# Nanobody mutations against the Helicobacter ribonuclease P protein component

Target, the ribonuclease P protein component from Helicobacter: MKLDSLKTKAEFDFIYKNARRFFHKSFVLYALRISHYKPKHFKDKRILEGIKSHQATLYLGLSISRKIGKANKRNLIKRRVRAIVYENRATFADFIFVFVAKEGITNVDFATLRADILFSFVKICEMYAKAPKAPMSRIES

Starting nanobody binder, numbered sequentially along the chain: QVQLVETGGGLVQPGGSLRLSCTASGFTFSLYIMTWYRQAPGKQRELVAVILAGGGYSNYTDSVRGRFTISRDNTKNMVYLQMNSLKPEDTAVYYCNVLLGDSWGQGTQVTVSS

In silico complex, binder last:
């Protein structure tokens, strides 16, 4: 399974507009399920097609502003978030993520950040969950 | 192909306990986040509990927190739900699945009589 990056402002803006999101005290996680999304506008369809042309199964954009901290701290956060997403790439396949850091995230240890990101993803996935298929009858075969 | 078999349901009095088991096959179980859902008659399926692939983190919906415990055994491809202090509102068919999975087992009925 291949993880690729979002790179352009248009790609980030597309996700901010169209993805489901979870607000955490230290970050915001945006997640769009590619197979679930039906673009309503030609512009959105074109941007999505451009992202998909990179032929990855999973995409990640990182938004970590200079207000978060010094460059070494920002780079540490980027590496940690990429590692967490990559480690779980089988579960996260079919998604485009944007991760937006908030102030205070530099004080969060790695184990806590990992747990909070994964929990945030679970909460977003509840929004995509489908009802179980009804059995034909109550007869056990 | 993905197969999920839930067992351990039954009839229990309020305050009682049950342990549900789920046997999974047809995928690399140890790589996936596993979940328990429940569905009462006439209601939408709701998430009950979640456990990460390595088993080091789990979480619960508020109505079961402190009463239910999810666990997993990656060597046996099994996930469990220990349900304590059961209440009539816990009455439902319980299902396990991978997170975002769309292949479901038959579930196991839990009935808590008032």
């Amino acid at each position: 399974m291949k993880l690729d990056s979002l790179k352009t402002k248009a790609e980030f803006d597309f996700i901010y507009k169209n993805a489901r999101r979870f607000f955490h005290k230290s970050f915001v996680l945006y997640a769009l399920r590619i197979s679930h999304y039906k673009p309503k506008h030609f512009k959105d369809k074109r941007i999505l097609e451009g992202i998909k042309s990179h032929q990855a199964t999973l995409y990640l954009g990182l938004s970590i502003s200079r207000k978060i901290g010094k460059a070494n701290k920002r780079n540490l956060i980027k590496r940690r978030v990429r590692a967490i997403v990559y480690e779980n790439r089988a579960t996260f396949a079919d998604f485009i993520f944007v991760f937006v850091a908030k102030e205070g995230i530099t004080n969060v240890d790695f184990a806590t950040l990992r747990a909070d990101i994964l929990f945030s993803f679970v909460k977003i996935c509840e929004m995509y969950a489908k009802a179980p298929k009804a059995p034909m009858s109550r007869i056990e075969s | 192909q993905v197969q999920l078999v839930e067992t351990g349901g039954g009839l229990v009095q309020p305050g009682g306990s049950l342990r549900l088991s789920c046997t999974a096959s047809g995928f690399t179980f140890s790589l996936y986040i596993m979940t328990w859902y429940r569905q009462a008659p006439g209601k939408q399926r709701e998430l009950v509990a979640v456990i990460l692939a390595g088993g080091g983190y789990s979480n619960y919906t508020d109505s079961v927190r402190g009463r239910f415990t999810i666990s997993r055994d990656n060597t046996k491809n099994m996930v469990y739900l220990q349900m304590n202090s059961l209440k009539p509102e816990d009455t439902a068919v319980y299902y396990c699945n991978v997170l975002l999975g769309d292949s479901w087992g038959q579930g196991t009925q839990v009935t808590v009589s008032s």

All structures and binding effects here are model predictions, and none is an experimental finding.

## 1. Phenylalanine in place of Tyr57

In the starting binder, the first parent, Tyr57 of the CDR2 loop touches the target's Ala115 and Phe119. Could phenylalanine here cost the binder some of its grip?

Result: No, the predicted grip stays about as before, and the parent is kept. The pose shifts, and Phe57 meets target Arg114 and Ala115, suggesting that the hydroxyl is dispensable.

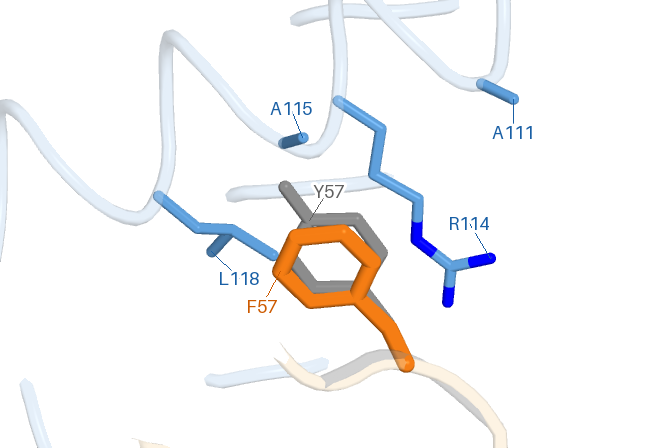
Phenylalanine (orange) in place of Tyr57 (gray, with the old binder laid onto the new pose), near target Arg114, Ala115 and Leu118 (blue). In every panel, a dashed line is a polar contact in that particular model; the description keeps to bonds found in a majority of the models.

## 2. Tryptophan in place of Tyr57

Would a larger ring, tryptophan, be a gain or a loss where Tyr57 meets target Ala115 and Phe119?

Result: Neither one, as modelled, so the parent stands. Trp57 touches the same two residues, and its extra surface apparently adds little.

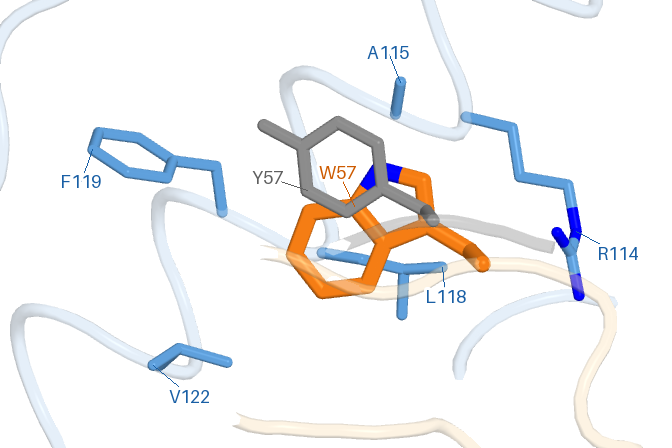
Tryptophan in place of Tyr57, near target Ala115, Leu118 and Phe119.

## 3. Glutamate in place of Leu99

Leu99, in the binder's CDR3 loop, rests against target Phe121, Val122 and Cys125. Does glutamate here raise, lower or preserve binding?

Result: It lowers predicted binding, and the mutant is dropped. No reliable pose emerges, but a charged carboxylate is probably a poor match for this hydrophobic patch.

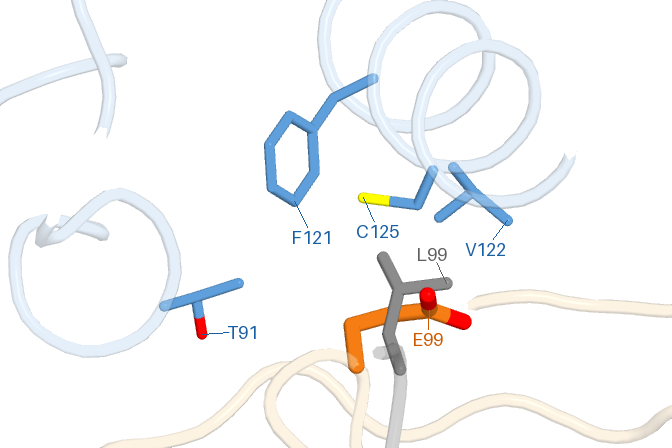
Glutamate in place of Leu99, with target Phe121, Val122 and Cys125.

## 4. Valine in place of Leu100

Leu100 of CDR3 contacts target Arg33, Phe95 and Cys125. Does the shorter valine render the binder less effective?

Result: No; it is predicted to be about equally effective, and the parent stays. In a shifted pose, Val100 still touches Phe95 and Cys125, while its backbone hydrogen-bonds to Arg33. Leucine's full length seems unnecessary.

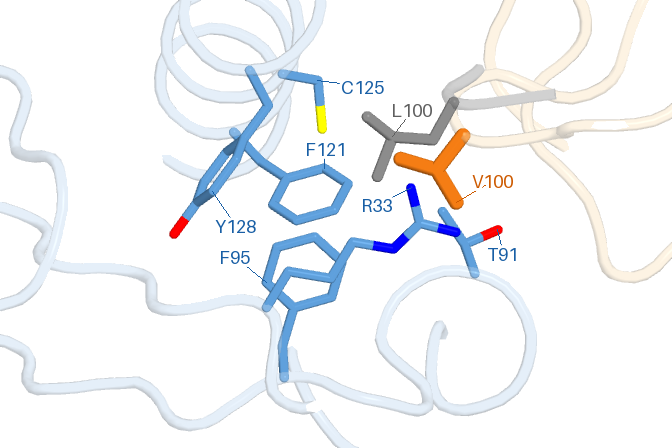
Valine in place of Leu100, near target Arg33, Phe95 and Cys125.

## 5. Glycine in place of Leu52

Leu52 of CDR2 leans on target Leu118. Could glycine, which has no side chain, cost the binder some grip?

Result: No, the predicted grip tightens greatly, and this mutant becomes the parent. Gly52 only grazes target Asn88 and Leu118, but the binder resettles. Its Ile33 now touches Leu118 and makes a backbone hydrogen bond to target Thr91, and its framework Tyr37 hydrogen-bonds to target Glu126. The leucine may have obstructed this seating.

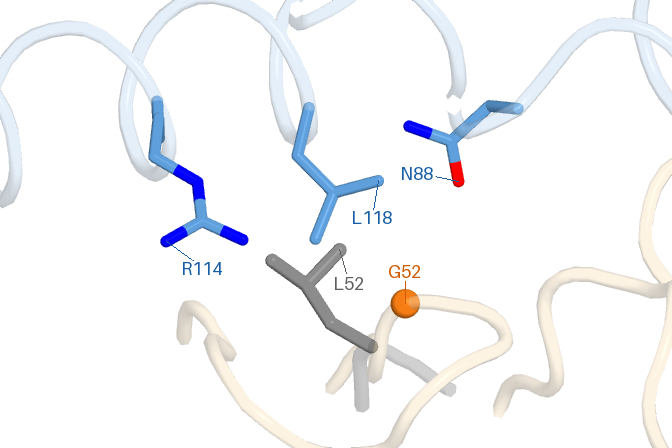
Glycine in place of Leu52, near target Asn88, Arg114 and Leu118.

## 6. Threonine in place of Ser58

Ser58 of CDR2 just brushes target Ala115 and Leu118. Would threonine be a gain or a loss for binding?

Result: A large predicted loss, so serine stays. Thr58 has no consistent target contact, the pose moves, and the binder loses the contacts of Tyr37 with target Glu126 and of Leu47 with target Phe119. The added methyl may act indirectly, by altering how the binder sits.

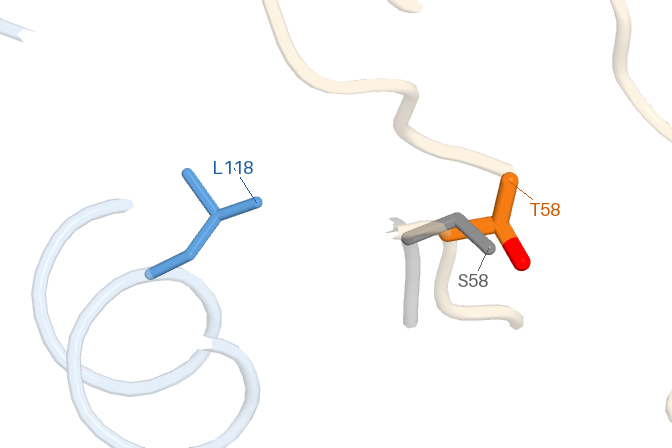
Threonine in place of Ser58, with target Leu118.

## 7. Glutamine in place of Gly52

Gly52 scarcely reaches target Asn88 and Leu118. Does glutamine here raise, lower or preserve binding?

Result: It sharply lowers predicted binding, and glycine is retained. Gln52 lies against Leu118, as leucine did, and binder Tyr37 loses its bond to target Glu126. With both a polar and a nonpolar side chain far behind glycine, bulk is the likely problem.

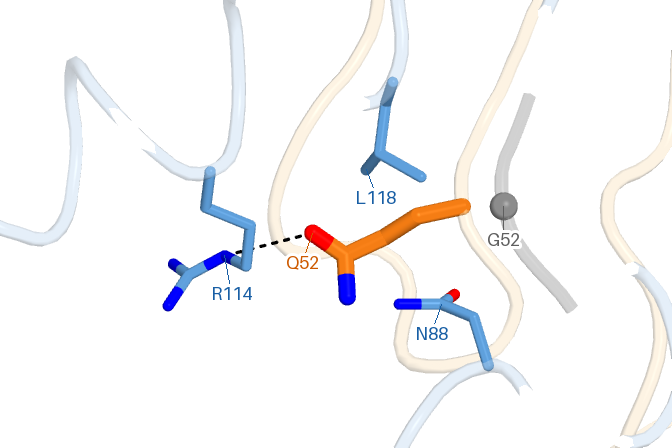
Glutamine in place of Gly52, near target Asn88, Arg114 and Leu118.

## 8. Alanine in place of Leu99

The parent's Leu99 now contacts target Thr91, Val122 and Cys125. Does trimming it to alanine render the binder less effective?

Result: No, it is predicted to be more effective, and the mutation is carried forward. Ala99 only skims Thr91, but in the binder's CDR1, Tyr32 gains contact with target Ala90 and Thr35 with target Val122. A small, uncharged residue probably lets CDR1 approach without the penalty that glutamate brought.

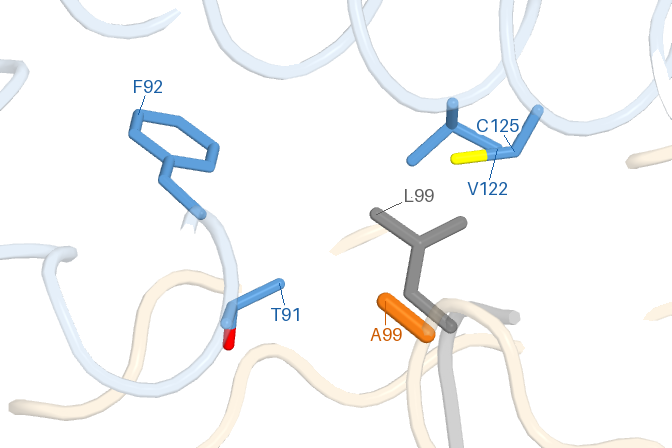
Alanine in place of Leu99, near target Thr91, Val122 and Cys125.

## 9. Lysine in place of Ser58

Ser58 makes only glancing contact with target Ala115. Could lysine here cost the binder some grip?

Result: Yes, the predicted grip loosens greatly, and the parent is kept. The pose is too uncertain for contacts to explain why. Together with threonine, this mutant suggests that the position tolerates larger side chains poorly.

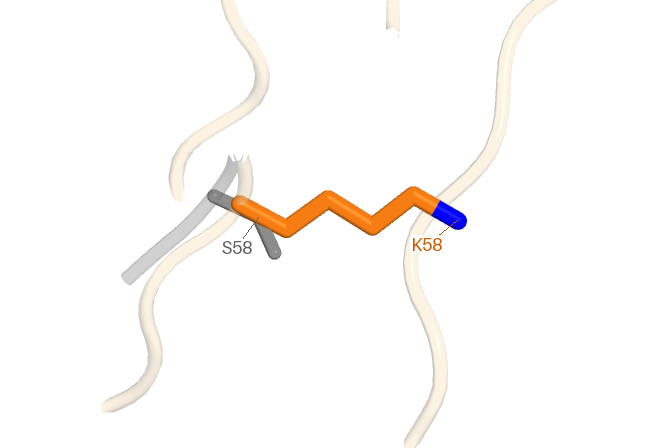
Lysine in place of Ser58, with no target residue near enough to draw.

## 10. Histidine in place of Ile33

Ile33 of CDR1 nestles among target Asn88, Thr91, Phe92 and Leu118, its backbone hydrogen-bonded to Thr91. Would histidine be a gain or a loss?

Result: A large loss in computed binding, so isoleucine stays. His33 adds a hydrogen bond to Thr91 but gives up Asn88 and Phe92, and binder Tyr37 parts from target Glu126. New hydrogen bonds, here and elsewhere, apparently cannot offset a flat, polar ring's poorer fit.

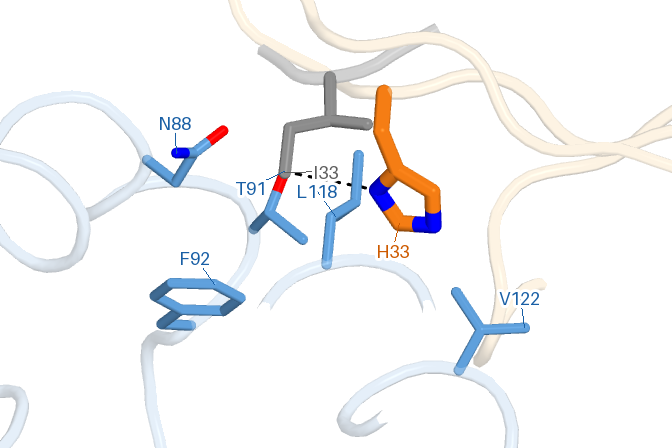
Histidine in place of Ile33, near target Asn88, Thr91, Phe92 and Leu118.

## 11. Aspartate in place of Asn59

Asn59 of CDR2 touches target Ala115 and Phe119 and hydrogen-bonds to the Ala115 backbone. Does aspartate raise, lower or preserve binding?

Result: It lowers predicted binding greatly, leaving the parent unchanged. There is no dependable pose to inspect. Aspartate lacks the amide that can donate a hydrogen bond to a backbone carbonyl, and nearby target Asp116 may repel its charge.

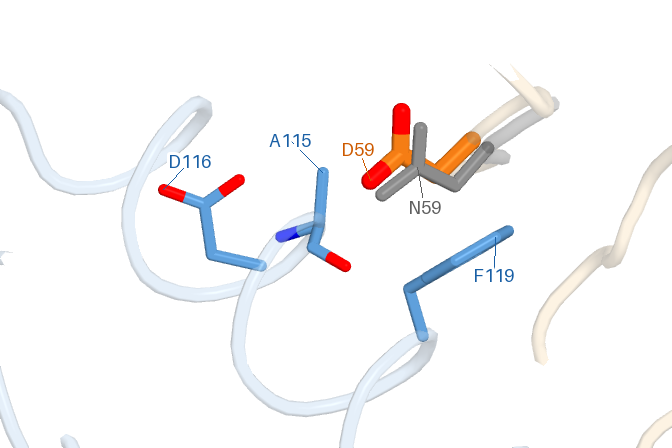
Aspartate in place of Asn59, with target Ala115, Asp116 and Phe119.

## 12. Methionine in place of Ile33

The branched Ile33 fits against target Asn88, Thr91, Phe92 and Leu118. Does the longer, unbranched methionine render the binder less effective?

Result: Yes, far less effective in the prediction, and the mutant is set aside. Met33 keeps Thr91 and Leu118 but trades Asn88 and Phe92 for target Phe121 and Val122. Histidine lost the same partners, so isoleucine's shape probably matters beyond its hydrophobicity.

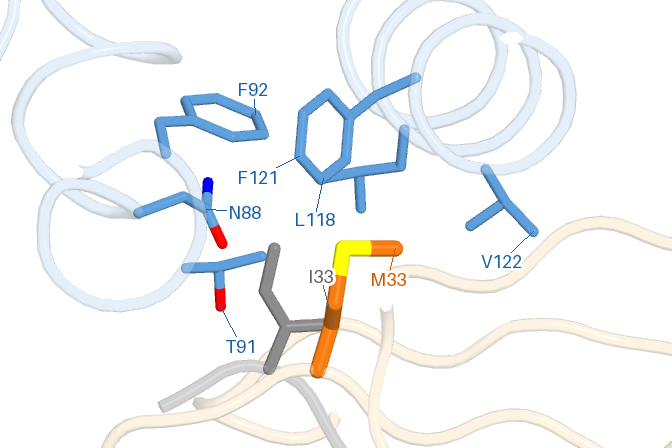
Methionine in place of Ile33, near target Thr91, Leu118, Phe121 and Val122.

## 13. Leucine in place of Val50

Val50 of CDR2 sits on a target helix, against Leu118, Phe119 and Val122. Could leucine cost the binder some grip?

Result: Yes, the modelled grip loosens, so valine stays. Leu50 has the same partners, but binder Ile33 loses target Phe92, and binder Tyr57 loses target Glu87. The extra volume may nudge these neighbours off the surface.

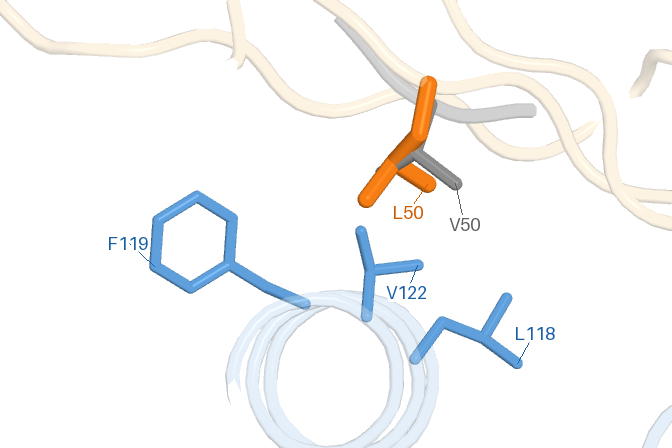
Leucine in place of Val50, near target Leu118, Phe119 and Val122.

## 14. Lysine in place of Leu100

The parent's Leu100 lies against target Phe95, Phe121 and Cys125. Would lysine be a gain or a loss?

Result: A predicted gain, and this mutant becomes the parent. Lys100 rests on target Thr91 and hydrogen-bonds to the target backbone at Ala90, Thr91 and Ala93, while its own backbone bonds to target Arg33. Its positive amino group probably suits the carbonyls exposed where the helix ends, which neither leucine nor valine can bond with through its side chain.

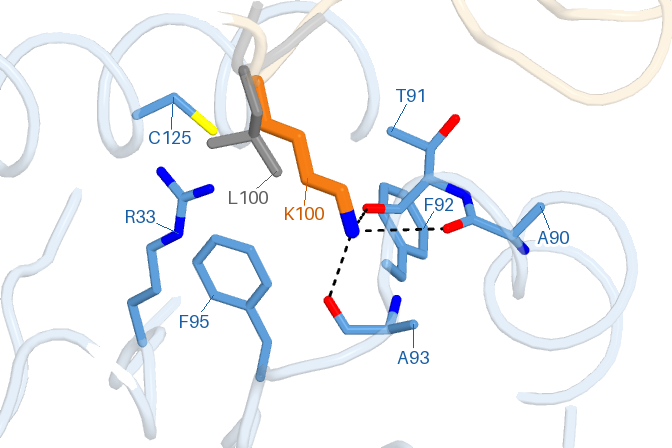
Lysine in place of Leu100, near target Arg33, Ala90, Thr91 and Ala93.

## 15. Tryptophan in place of Tyr57 in the current parent

Tyr57 now contacts target Arg114 and Leu118. Does tryptophan raise, lower or preserve binding in this setting?

Result: It lowers predicted binding steeply, and tyrosine stays. Trp57 keeps Arg114 but loses Leu118. The same mutation was neutral in the starting binder, so the present pose may leave less room for a large ring.

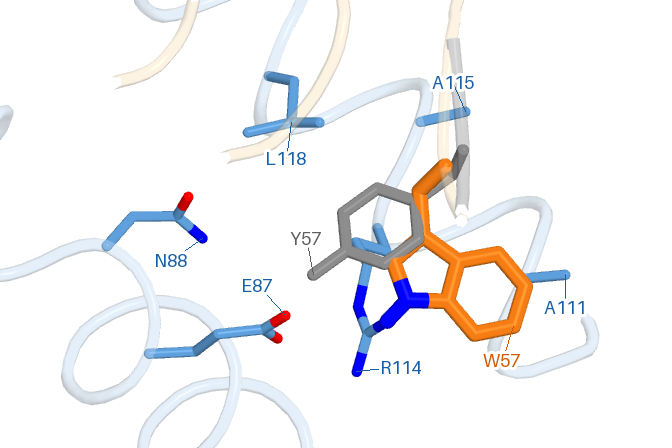
Tryptophan in place of Tyr57, near target Arg114, Ala115 and Leu118.

## 16. Isoleucine in place of Tyr57

Does isoleucine, replacing the ring that meets target Arg114 and Leu118, render the binder less effective?

Result: No; it is expected to be about equally effective, and the parent is retained. Ile57 touches target Arg114 and Ala115, suggesting that moderate nonpolar bulk serves without an aromatic ring.

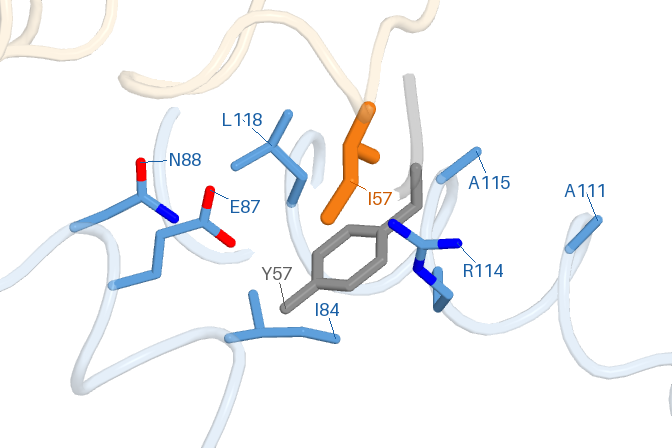
Isoleucine in place of Tyr57, near target Arg114, Ala115 and Leu118.

## 17. Valine in place of Ala53

Ala53 of CDR2 lightly brushes target Asn88. Could valine cost the binder some grip?

Result: No, the predicted grip stays much as before, and alanine is kept. Val53 only grazes target Glu87 and Asn88, probably too peripheral a contact to matter.

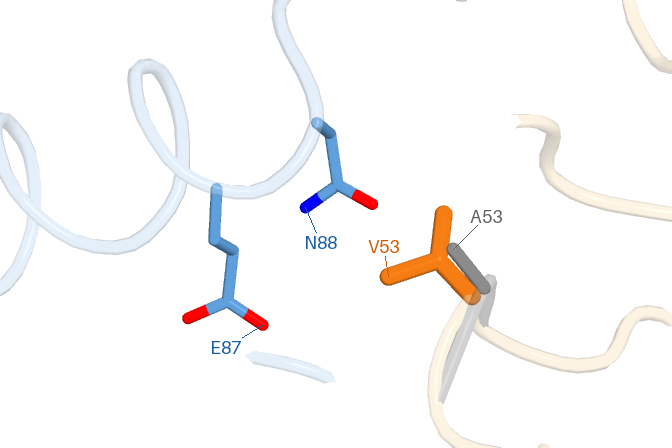
Valine in place of Ala53, near target Glu87 and Asn88.

## What this target wants from a binder

The best design carries glycine in place of Leu52, alanine in place of Leu99 and lysine in place of Leu100. It is predicted to bind far better than the start, with a confidently modelled interface.

Final sequence: QVQLVETGGGLVQPGGSLRLSCTASGFTFSLYIMTWYRQAPGKQRELVAVIGAGGGYSNYTDSVRGRFTISRDNTKNMVYLQMNSLKPEDTAVYYCNVAKGDSWGQGTQVTVSS

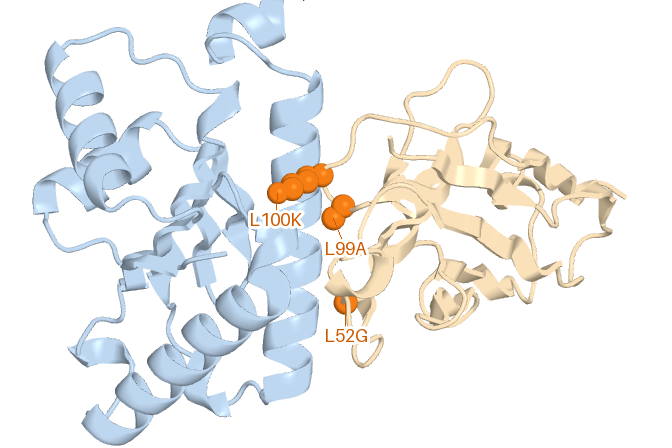
The final complex, with the target pale blue, the binder pale orange and the mutations at positions 52, 99 and 100 as orange spheres.

The predictions favor a compact hydrophobic centre on the binder. Isoleucine at 33 fits among target Asn88, Thr91, Phe92 and Leu118, while valine at 50, helped by Thr35 and Leu47, covers the target's Leu118, Phe119 and Val122 patch. Around this centre they favor hydrogen-bond donors: lysine at 100 for the helix end near target Thr91, asparagine at 59 for the backbone of target Ala115, and Tyr37, never itself mutated, for target Glu126.

They also favor small residues that appear to let the binder settle: glycine at 52, serine at 58 and alanine at 99. Binder position 57 accepts tyrosine or isoleucine, and 53 alanine or valine. For predicted binding, the choices to avoid are added bulk at 50, 52 or 58, negative charge at 59 or 99, histidine or methionine at 33, and, in the final design, tryptophan at 57.